The starting design is an antibody Fv modelled against PvuIIC, a bacterial transcriptional regulator.

Target sequence: MTKEEEKQILVDFASRVKQRRESLDISQEKLAGIAGLHRTYIGSLERAEKIPSLITIVKITKALQINISDLIII

Starting design: VH: QVQLVQSGAEVKKPGASVKVSCKASGYTLTNDVINWMRQAPGQGLEWMGWITVFIGNPKYADKFQGRVTFTLDTSISTAYMELSRLRSDDTAVYYCARLEIELMAFGYWGQGTLVTVSS VL: DVVMTQSPLSLPVTLGQPASISCRSSQSLVGSRGNALLHWYLQKPGQSPQLLIYKVSNRFSGVPDRFSGSGSGTDFTLKISRVEAEDVGVYYCMQIQQVHPTFGQGTKLEIK

This is the structural model for those sequences.
Amino acid sequence: MTKEEEKQILVDFASRVKQRRESLDISQEKLAGIAGLHRTYIGSLERAEKIPSLITIVKITKALQINISDLIII
Amino acid sequence: QVQLVQSGAEVKKPGASVKVSCKASGYTLTNDVINWMRQAPGQGLEWMGWITVFIGNPKYADKFQGRVTFTLDTSISTAYMELSRLRSDDTAVYYCARLEIELMAFGYWGQGTLVTVSS
Amino acid sequence: DVVMTQSPLSLPVTLGQPASISCRSSQSLVGSRGNALLHWYLQKPGQSPQLLIYKVSNRFSGVPDRFSGSGSGTDFTLKISRVEAEDVGVYYCMQIQQVHPTFGQGTKLEIK
Repeated sequence: MTKEEEKQILVDFASRVKQRRESLDISQEKLAGIAGLHRTYIGSLERAEKIPSLITIVKITKALQINISDLIII
Repeated sequence: QVQLVQSGAEVKKPGASVKVSCKASGYTLTNDVINWMRQAPGQGLEWMGWITVFIGNPKYADKFQGRVTFTLDTSISTAYMELSRLRSDDTAVYYCARLEIELMAFGYWGQGTLVTVSS
Repeated sequence: DVVMTQSPLSLPVTLGQPASISCRSSQSLVGSRGNALLHWYLQKPGQSPQLLIYKVSNRFSGVPDRFSGSGSGTDFTLKISRVEAEDVGVYYCMQIQQVHPTFGQGTKLEIK
């Protein structure tokens, strides 16, 4: 896997998180609070500045109340 | 039918603690955001905090930080609120409510639990 | 904290007449898509609060169409086109846009 492909995966994930969060009409900080993450984490994630751990992906998925397959398409 | 069923009324002395239960009925408590509110007699509603059930990480209103604890027993679909070092102005009806994430509003409320703190 | 101020606090209404309740926030409530997270609840005598209107203007399931909500920014209104006996109770606005939920003081609606 190239570094470009890795970045595209992260950008796609970040975009899907942003789309779902905005459809709920909640801020990045509100989502971070529901997900039990630092208040700035969602902002960093949506700018593709952070590579989330598996546990962080699960926390975000549960906070957004969707399936992981809605955020990660392989 | 989705319901939140709370424990019965309690009478406590100042300095004691109280633990109120909120049991999900008609569904299993797996991935909810359970909020706690209280309402002093003749007064309005006050938010105390929430807990995200799957994550188990509570958030408390600043006013209650250090005195309130939210816990879960997911095996019996029950959330708990414990308030310590009770004082007379903690006399209130305590409510649990489920945050409907699609609405960002409280769609289901428990029936309320009266906690009376008197000497 | 965002302070929610309701007016009036007591609202006697003649049966069948319209009613209007105002809710003002101390900060502008602007959602990510322009939808404010501003909701209305009714607490009937001896009951828990129940959701009436969510996100300013959307009626919750089972809520009669005589209830409507409007507003933006800092000013929001709940209207009842024709008050019925079952509408008696205390109405609360609530915001969940900022930091944490905050409620208005409540408006007690009574039949004259």

Numbering is sequential along each chain. Heavy-chain CDR-H2 lies across two helical stretches of the target, with Trp50 against target Lys30, Gly33 and Ile34, and Phe54 against target Val58 and Lys62. CDR-H3 reaches target Arg20, Ile26 and Gln65, while light-chain Asn35, Leu37 and Lys55 surround target Asp25. Every structure and outcome here reflects a computed view of the interface, not a laboratory measurement.

## Step 1

Heavy-chain I55Q replaces an isoleucine resting on target Ala35 and Lys59, and light-chain S32K replaces a serine grazing target Glu22, Asp25 and Ile26. Against the target, the variant is predicted to perform far worse than the running best, here the starting design. No reliable pose emerges. Glutamine may be too polar for this site, but the mutations are not separated.

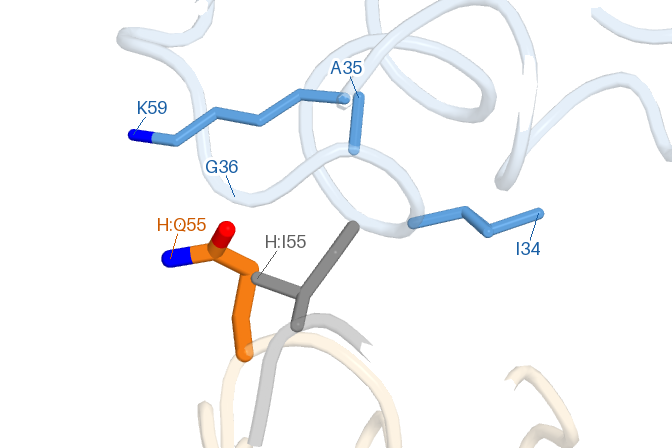
Heavy-chain I55Q near target Ala35 and Lys59, with the old side chain gray, the new one orange and target residues blue. The close-ups each come from a single predicted structure, whose polar contacts are dashed; some don't hold up in repeat predictions, and the text doesn't count them.

## Step 2

Heavy-chain E102D shortens the glutamate that forms a salt bridge with target Arg20. Light-chain S32R and L37I alter the peripheral serine and a leucine touching target Asp25. The computed verdict is a large loss. The variant cannot be placed confidently, leaving the cause unresolved.

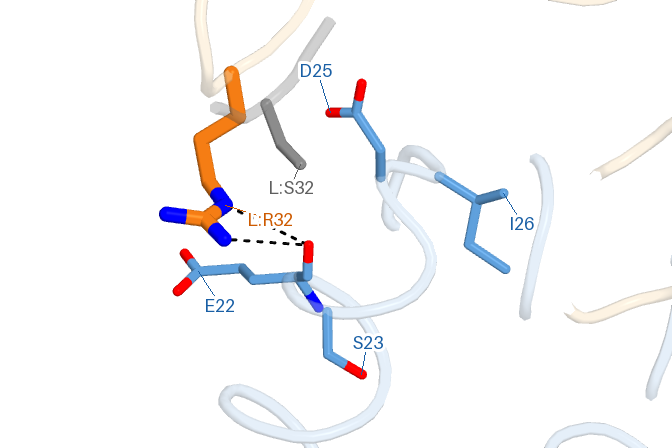
Light-chain S32R beside target Glu22, Ser23, Asp25 and Ile26.

## Step 3

Light-chain R33Y removes an arginine that touches target Ser23 and hydrogen-bonds to the Glu22 backbone, while light-chain N35I replaces an asparagine against target Asp25. The predicted effect on binding is a sharp reduction. The pose is uncertain, but less polar side chains plausibly suit this acidic patch poorly.

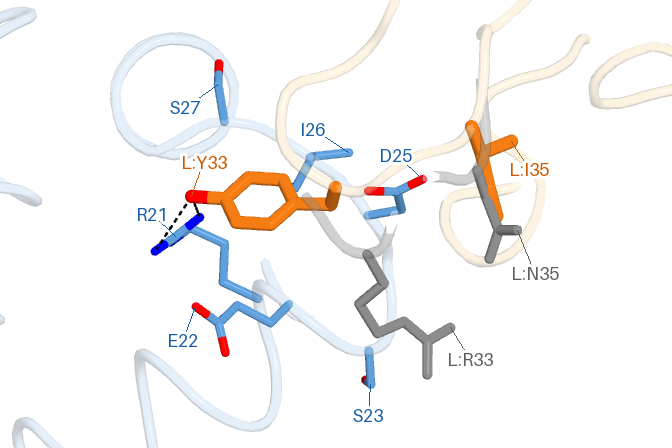
Light-chain R33Y and N35I near target Glu22, Ser23 and Asp25.

## Step 4

Heavy-chain N31V changes an asparagine that hydrogen-bonds to the target Lys62 backbone and, through its own backbone, to target Gln65. Light-chain N35H changes a neighbor of target Asp25. The modelled verdict is strongly detrimental. No dependable pose results; valine's lack of a hydrogen-bonding side chain may contribute.

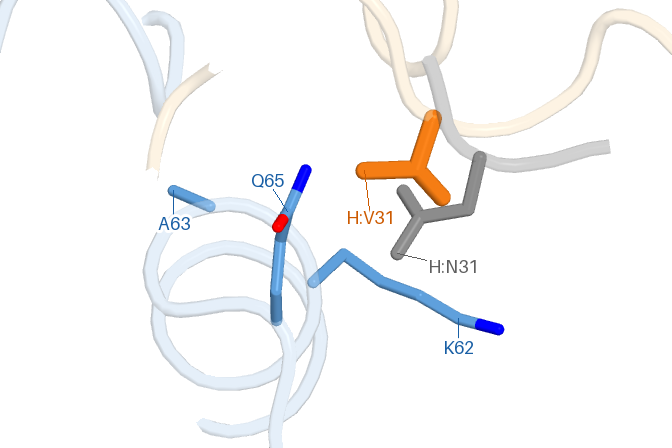
Heavy-chain N31V beside target Lys62, Ala63 and Gln65.

## Step 5

Heavy-chain N57S and I101H replace residues that brush target Gly36 and lie against target Gln65, respectively. The variant is predicted to perform far worse than the running best. Its contacts cannot be assigned, though a polar ring may fit badly in place of the aliphatic isoleucine.

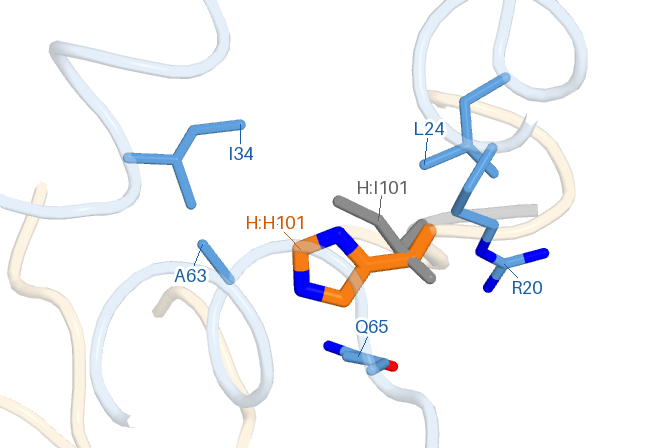
Heavy-chain I101H, laid onto the earlier design's pose, near target Arg20, Leu24 and Gln65.

## Step 6

Heavy-chain N31D and D32L alter the asparagine at target Lys62 and Gln65 and an aspartate that skims Gln65. Light-chain R33S removes the arginine at target Glu22 and Ser23. The computed verdict is a large loss. Without a trustworthy pose, it cannot be traced to either edge of the interface.

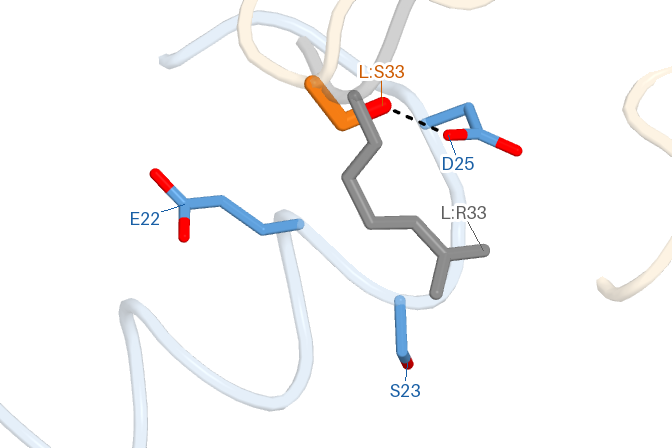
Light-chain R33S beside target Glu22, Ser23 and Asp25.

## Step 7

Heavy-chain F54L removes the ring covering target Val58 and Lys62, and light-chain I96R changes a residue whose backbone hydrogen-bonds to target Lys30. The expected effect on binding is a steep reduction. No clear pose is found. Leucine may cover too little surface, or arginine may be repelled by the nearby lysine.

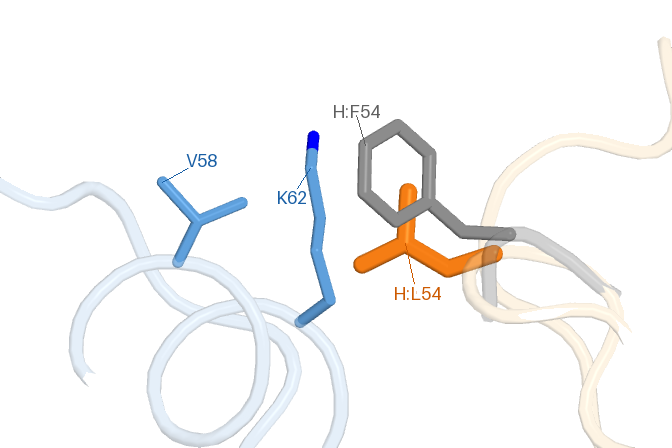
Heavy-chain F54L, laid onto the earlier design's pose, with target Val58 and Lys62.

## Step 8

Light-chain R33K alters the contact with target Glu22 and Ser23, while light-chain K55Y replaces the lysine salt-bridged to target Asp25. The modelled verdict is strongly detrimental. The placement is unreliable. Losing the charge opposite Asp25 is a plausible cause, although neither mutation is tested alone.

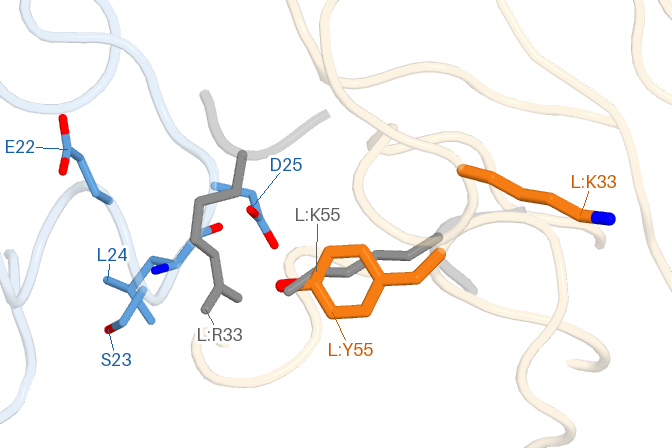
Light-chain R33K and K55Y, laid onto the earlier design's pose, near target Glu22, Ser23 and Asp25.

## Step 9

Heavy-chain N57S, at the fringe near target Gly36, returns with heavy-chain E102R, which reverses the charge facing target Arg20. The variant is predicted to perform on par with the running best and is not retained. Heavy-chain Ser57 still brushes Gly36, Arg102 sits near a like charge, and Trp50 loses contact with target Ile34. The salt bridge thus appears dispensable, and I101H becomes the likelier source of the loss in step 5.

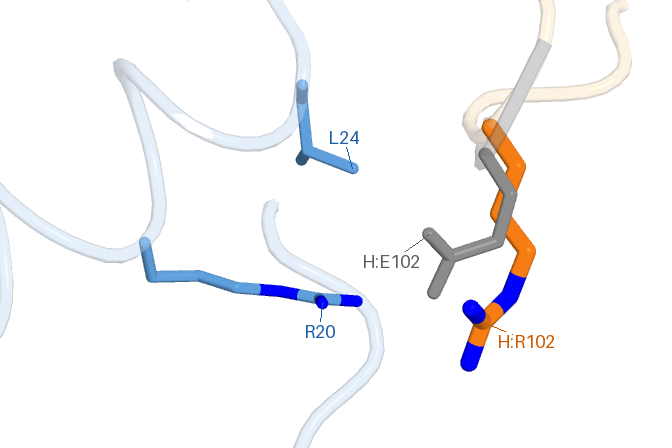
Heavy-chain E102R beside target Arg20 and Leu24.

## Step 10

Heavy-chain E102I removes the acidic partner of target Arg20, and light-chain V99I enlarges a residue whose backbone bonds to target Lys30. The computed verdict is a loss. No confident placement emerges, and given step 9, the missing salt bridge alone seems an insufficient explanation.

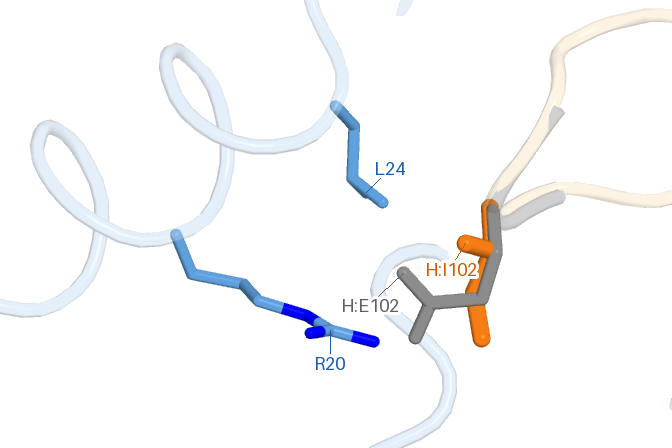
Heavy-chain E102I beside target Arg20 and Leu24.

## Step 11

Heavy-chain I55V trims the residue on target Ala35 and Lys59, and heavy-chain L103A trims one with no consistent target contact. Light-chain I96T changes a residue bonded through its backbone to target Lys30. The predicted effect on binding is an improvement, and all three mutations are carried forward.

Heavy-chain Val55 keeps only the Lys59 contact, Ala103 remains uninvolved, and light-chain Thr96 preserves the backbone bond. Light-chain Val99 trades its bond to target Lys30 for packing against target Glu29, while heavy-chain Asn31 loses its bond to target Gln65. Smaller side chains may let the loops settle more comfortably, but no single mutation can be credited.

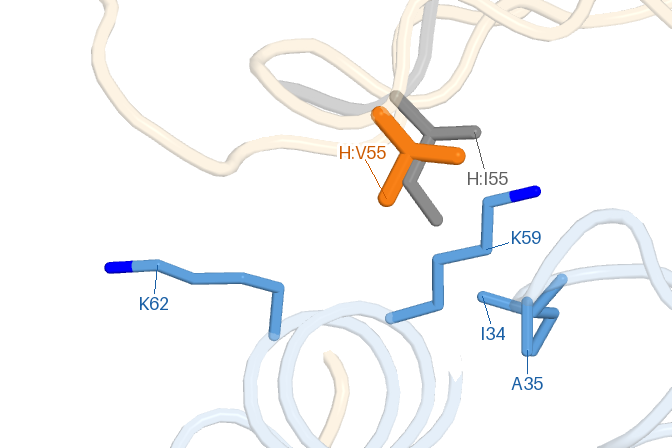
Heavy-chain I55V among target Ile34, Ala35, Lys59 and Lys62.

## Step 12

Heavy-chain E102P replaces the glutamate paired with target Arg20, and heavy-chain F106L changes a residue without stable target contact. The modelled verdict is detrimental. Pro102 only grazes target Leu24, Leu106 gains no contact, and heavy-chain Met104 comes away from target Lys30. Either mutation could be reshaping CDR-H3.

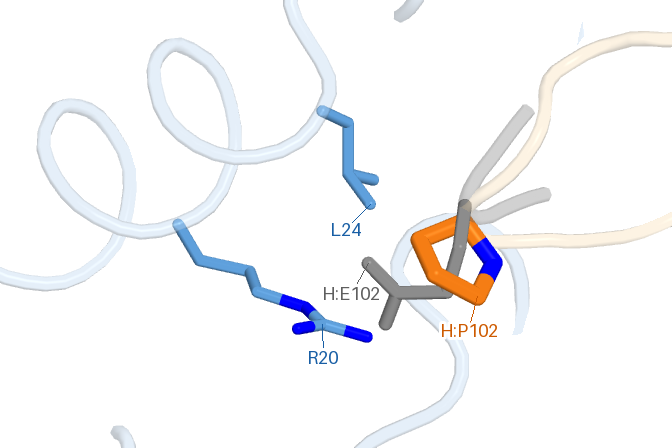
Heavy-chain E102P beside target Arg20 and Leu24.

## Step 13

Heavy-chain E102P again removes the partner of target Arg20, now with heavy-chain G56D at a glycine lacking regular target contact. The variant is predicted to perform on par with the running best, which is unchanged. Pro102 again skims target Leu24 and heavy-chain Met104 loses target Lys30, while light-chain Ser32 gains a hydrogen bond to the target Glu22 backbone. This points to F106L as the liability in step 12, unless Asp56 compensates indirectly here.

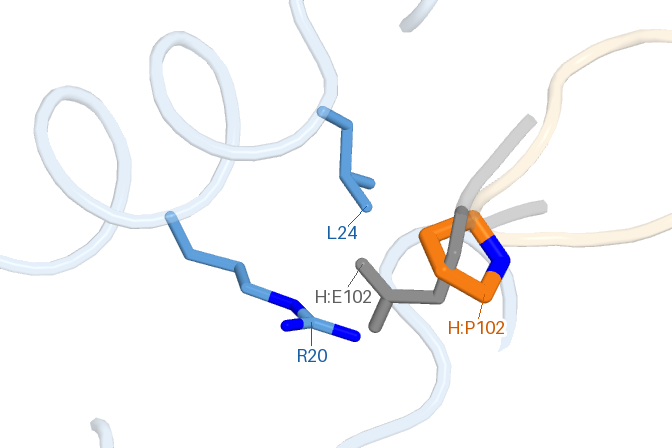
Heavy-chain E102P with target Arg20 and Leu24.

## Step 14

Heavy-chain L99F and light-chain L37Y put aromatic rings in place of leucines that brush target Ile34 and rest on target Asp25, respectively. The computed verdict is a large loss. The pose is unresolved; crowding at either site is a possible cause.

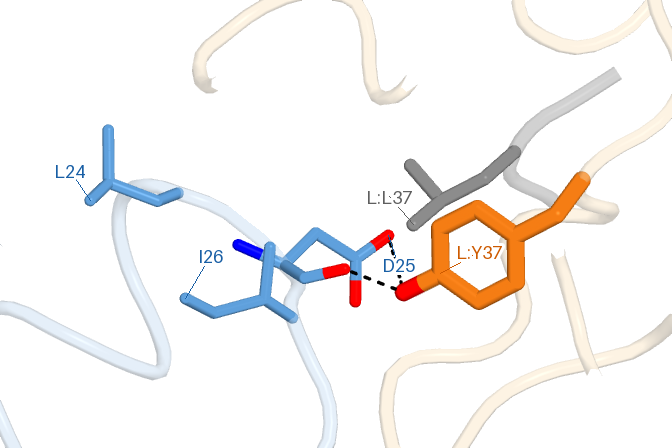
Light-chain L37Y beside target Leu24, Asp25 and Ile26.

## Step 15

Heavy-chain L29F joins heavy-chain E102P and F106L. Of the replaced residues, only Glu102 consistently contacts the target, at Arg20. The expected effect on binding is a reduction. Pro102 lightly touches target Leu24, and heavy-chain Asn31 gains a hydrogen bond to target Lys62. The result echoes step 12, suggesting that Phe106 may support CDR-H3 from within.

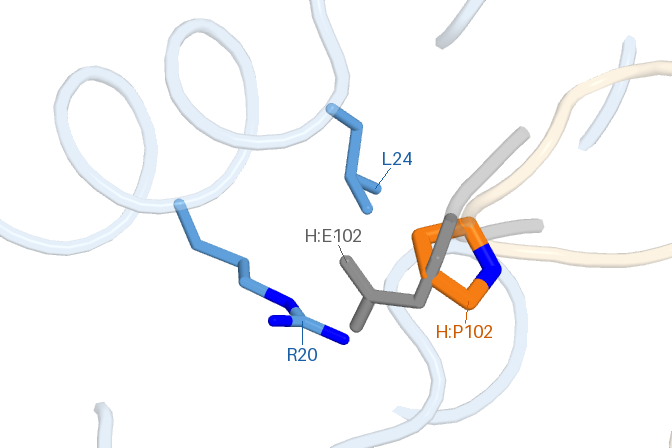
Heavy-chain E102P near target Arg20 and Leu24.

## Step 16

Heavy-chain M104L replaces the methionine lying on target Ile26 and Lys30. Light-chain R33D replaces the arginine at target Glu22 and Ser23, which in the running best also forms a salt bridge with Asp25. The modelled verdict is strongly detrimental. No reliable pose remains. The acidic patch probably repels aspartate, though a branched leucine could also fit poorly.

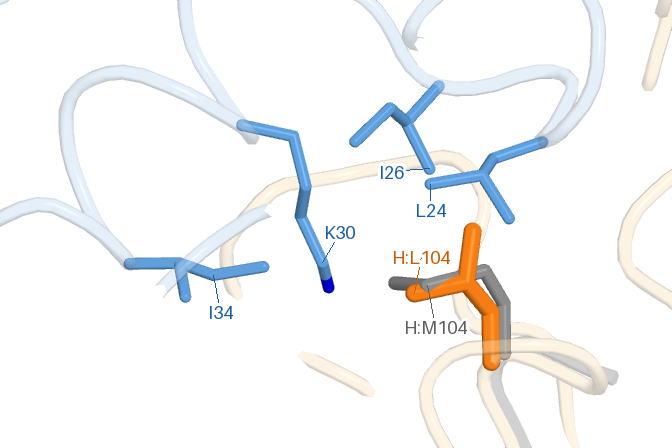
Heavy-chain M104L among target Leu24, Ile26, Lys30 and Ile34.

## Step 17

Heavy-chain L29F changes a CDR-H1 residue with no persistent target contact, and light-chain P101S replaces a CDR-L3 proline that just reaches target Lys30. The variant is predicted to perform far better than the running best, and both mutations are kept.

Phe29 still lacks stable contact and Ser101 remains marginal, but heavy-chain Asn31 now packs against target Gln65 and regains its backbone bond there. The benefit may come through loop shape, although these small contact changes do not fully explain its size. L29F does not rescue the variant in step 15, and neither mutation is isolated here.

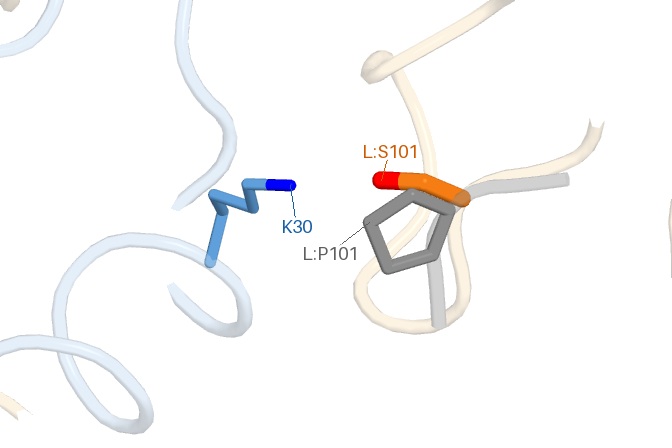
Light-chain P101S beside target Lys30.

## Step 18

Heavy-chain N31F, L99N and E102R replace the asparagine on target Lys62 and Gln65, a leucine now without steady contact, and the partner of target Arg20. The computed verdict is a large loss. The variant has no dependable pose. Since E102R is tolerated in step 9, the other two mutations are likelier causes, though the background differs.

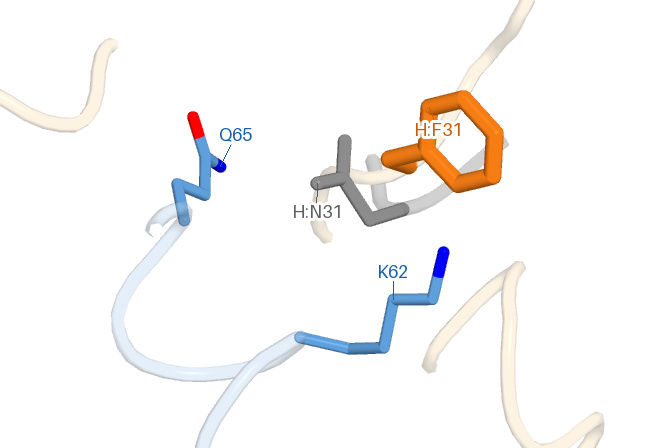
Heavy-chain N31F beside target Lys62 and Gln65.

## The resulting design

The overall best is the step 17 design, carrying heavy-chain L29F, I55V and L103A and light-chain I96T and P101S. It is predicted to perform far better than the start, with moderate confidence in its interface.

Final design: VH: QVQLVQSGAEVKKPGASVKVSCKASGYTFTNDVINWMRQAPGQGLEWMGWITVFVGNPKYADKFQGRVTFTLDTSISTAYMELSRLRSDDTAVYYCARLEIEAMAFGYWGQGTLVTVSS VL: DVVMTQSPLSLPVTLGQPASISCRSSQSLVGSRGNALLHWYLQKPGQSPQLLIYKVSNRFSGVPDRFSGSGSGTDFTLKISRVEAEDVGVYYCMQTQQVHSTFGQGTKLEIK

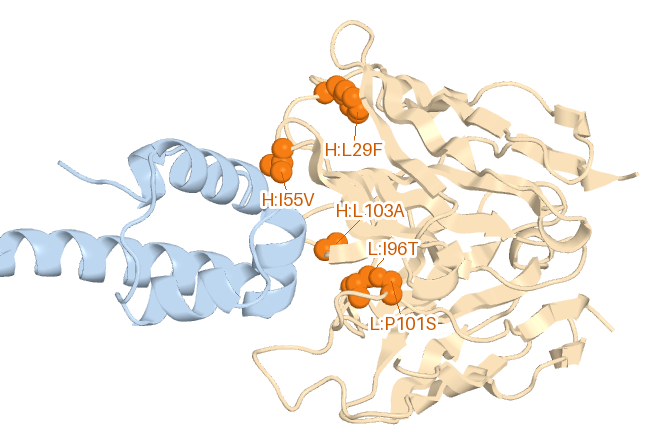
The final complex, with the target pale blue, the binder pale orange and side chains that differ from the start as orange spheres.

## What the predictions favor

On the target's helices, the predictions favor aromatic and aliphatic packing: heavy-chain Trp50 on target Lys30, Gly33 and Ile34, Phe54 on target Val58 and Lys62, and a compact Val55 on target Lys59. Heavy-chain Ile101 and Met104 extend this nonpolar surface to target Leu24 and Ile26. Small polar residues supply hydrogen bonds, heavy-chain Thr52 to the target Ile34 backbone and Asn31, through its backbone, to target Gln65.

Around target Asp25, the favored set is light-chain Asn35, Leu37 and a positive Lys55, while the backbones of light-chain Thr96 and Gln98 engage target Lys30. Every variant replacing light-chain Arg33 fares far worse, although it is not among the final design's main contacts. Heavy-chain position 102 appears more permissive despite its salt bridge.

Because mutations always come in groups, the cautions are inferences. The predictions disfavor polar replacements at heavy-chain positions 55 and 101, loss of the ring at heavy-chain 54 or 106, and added bulk or negative charge near target Asp25. They favor preserving the main contacts while trimming nearby side chains and adjusting loop residues that have little direct contact with the target.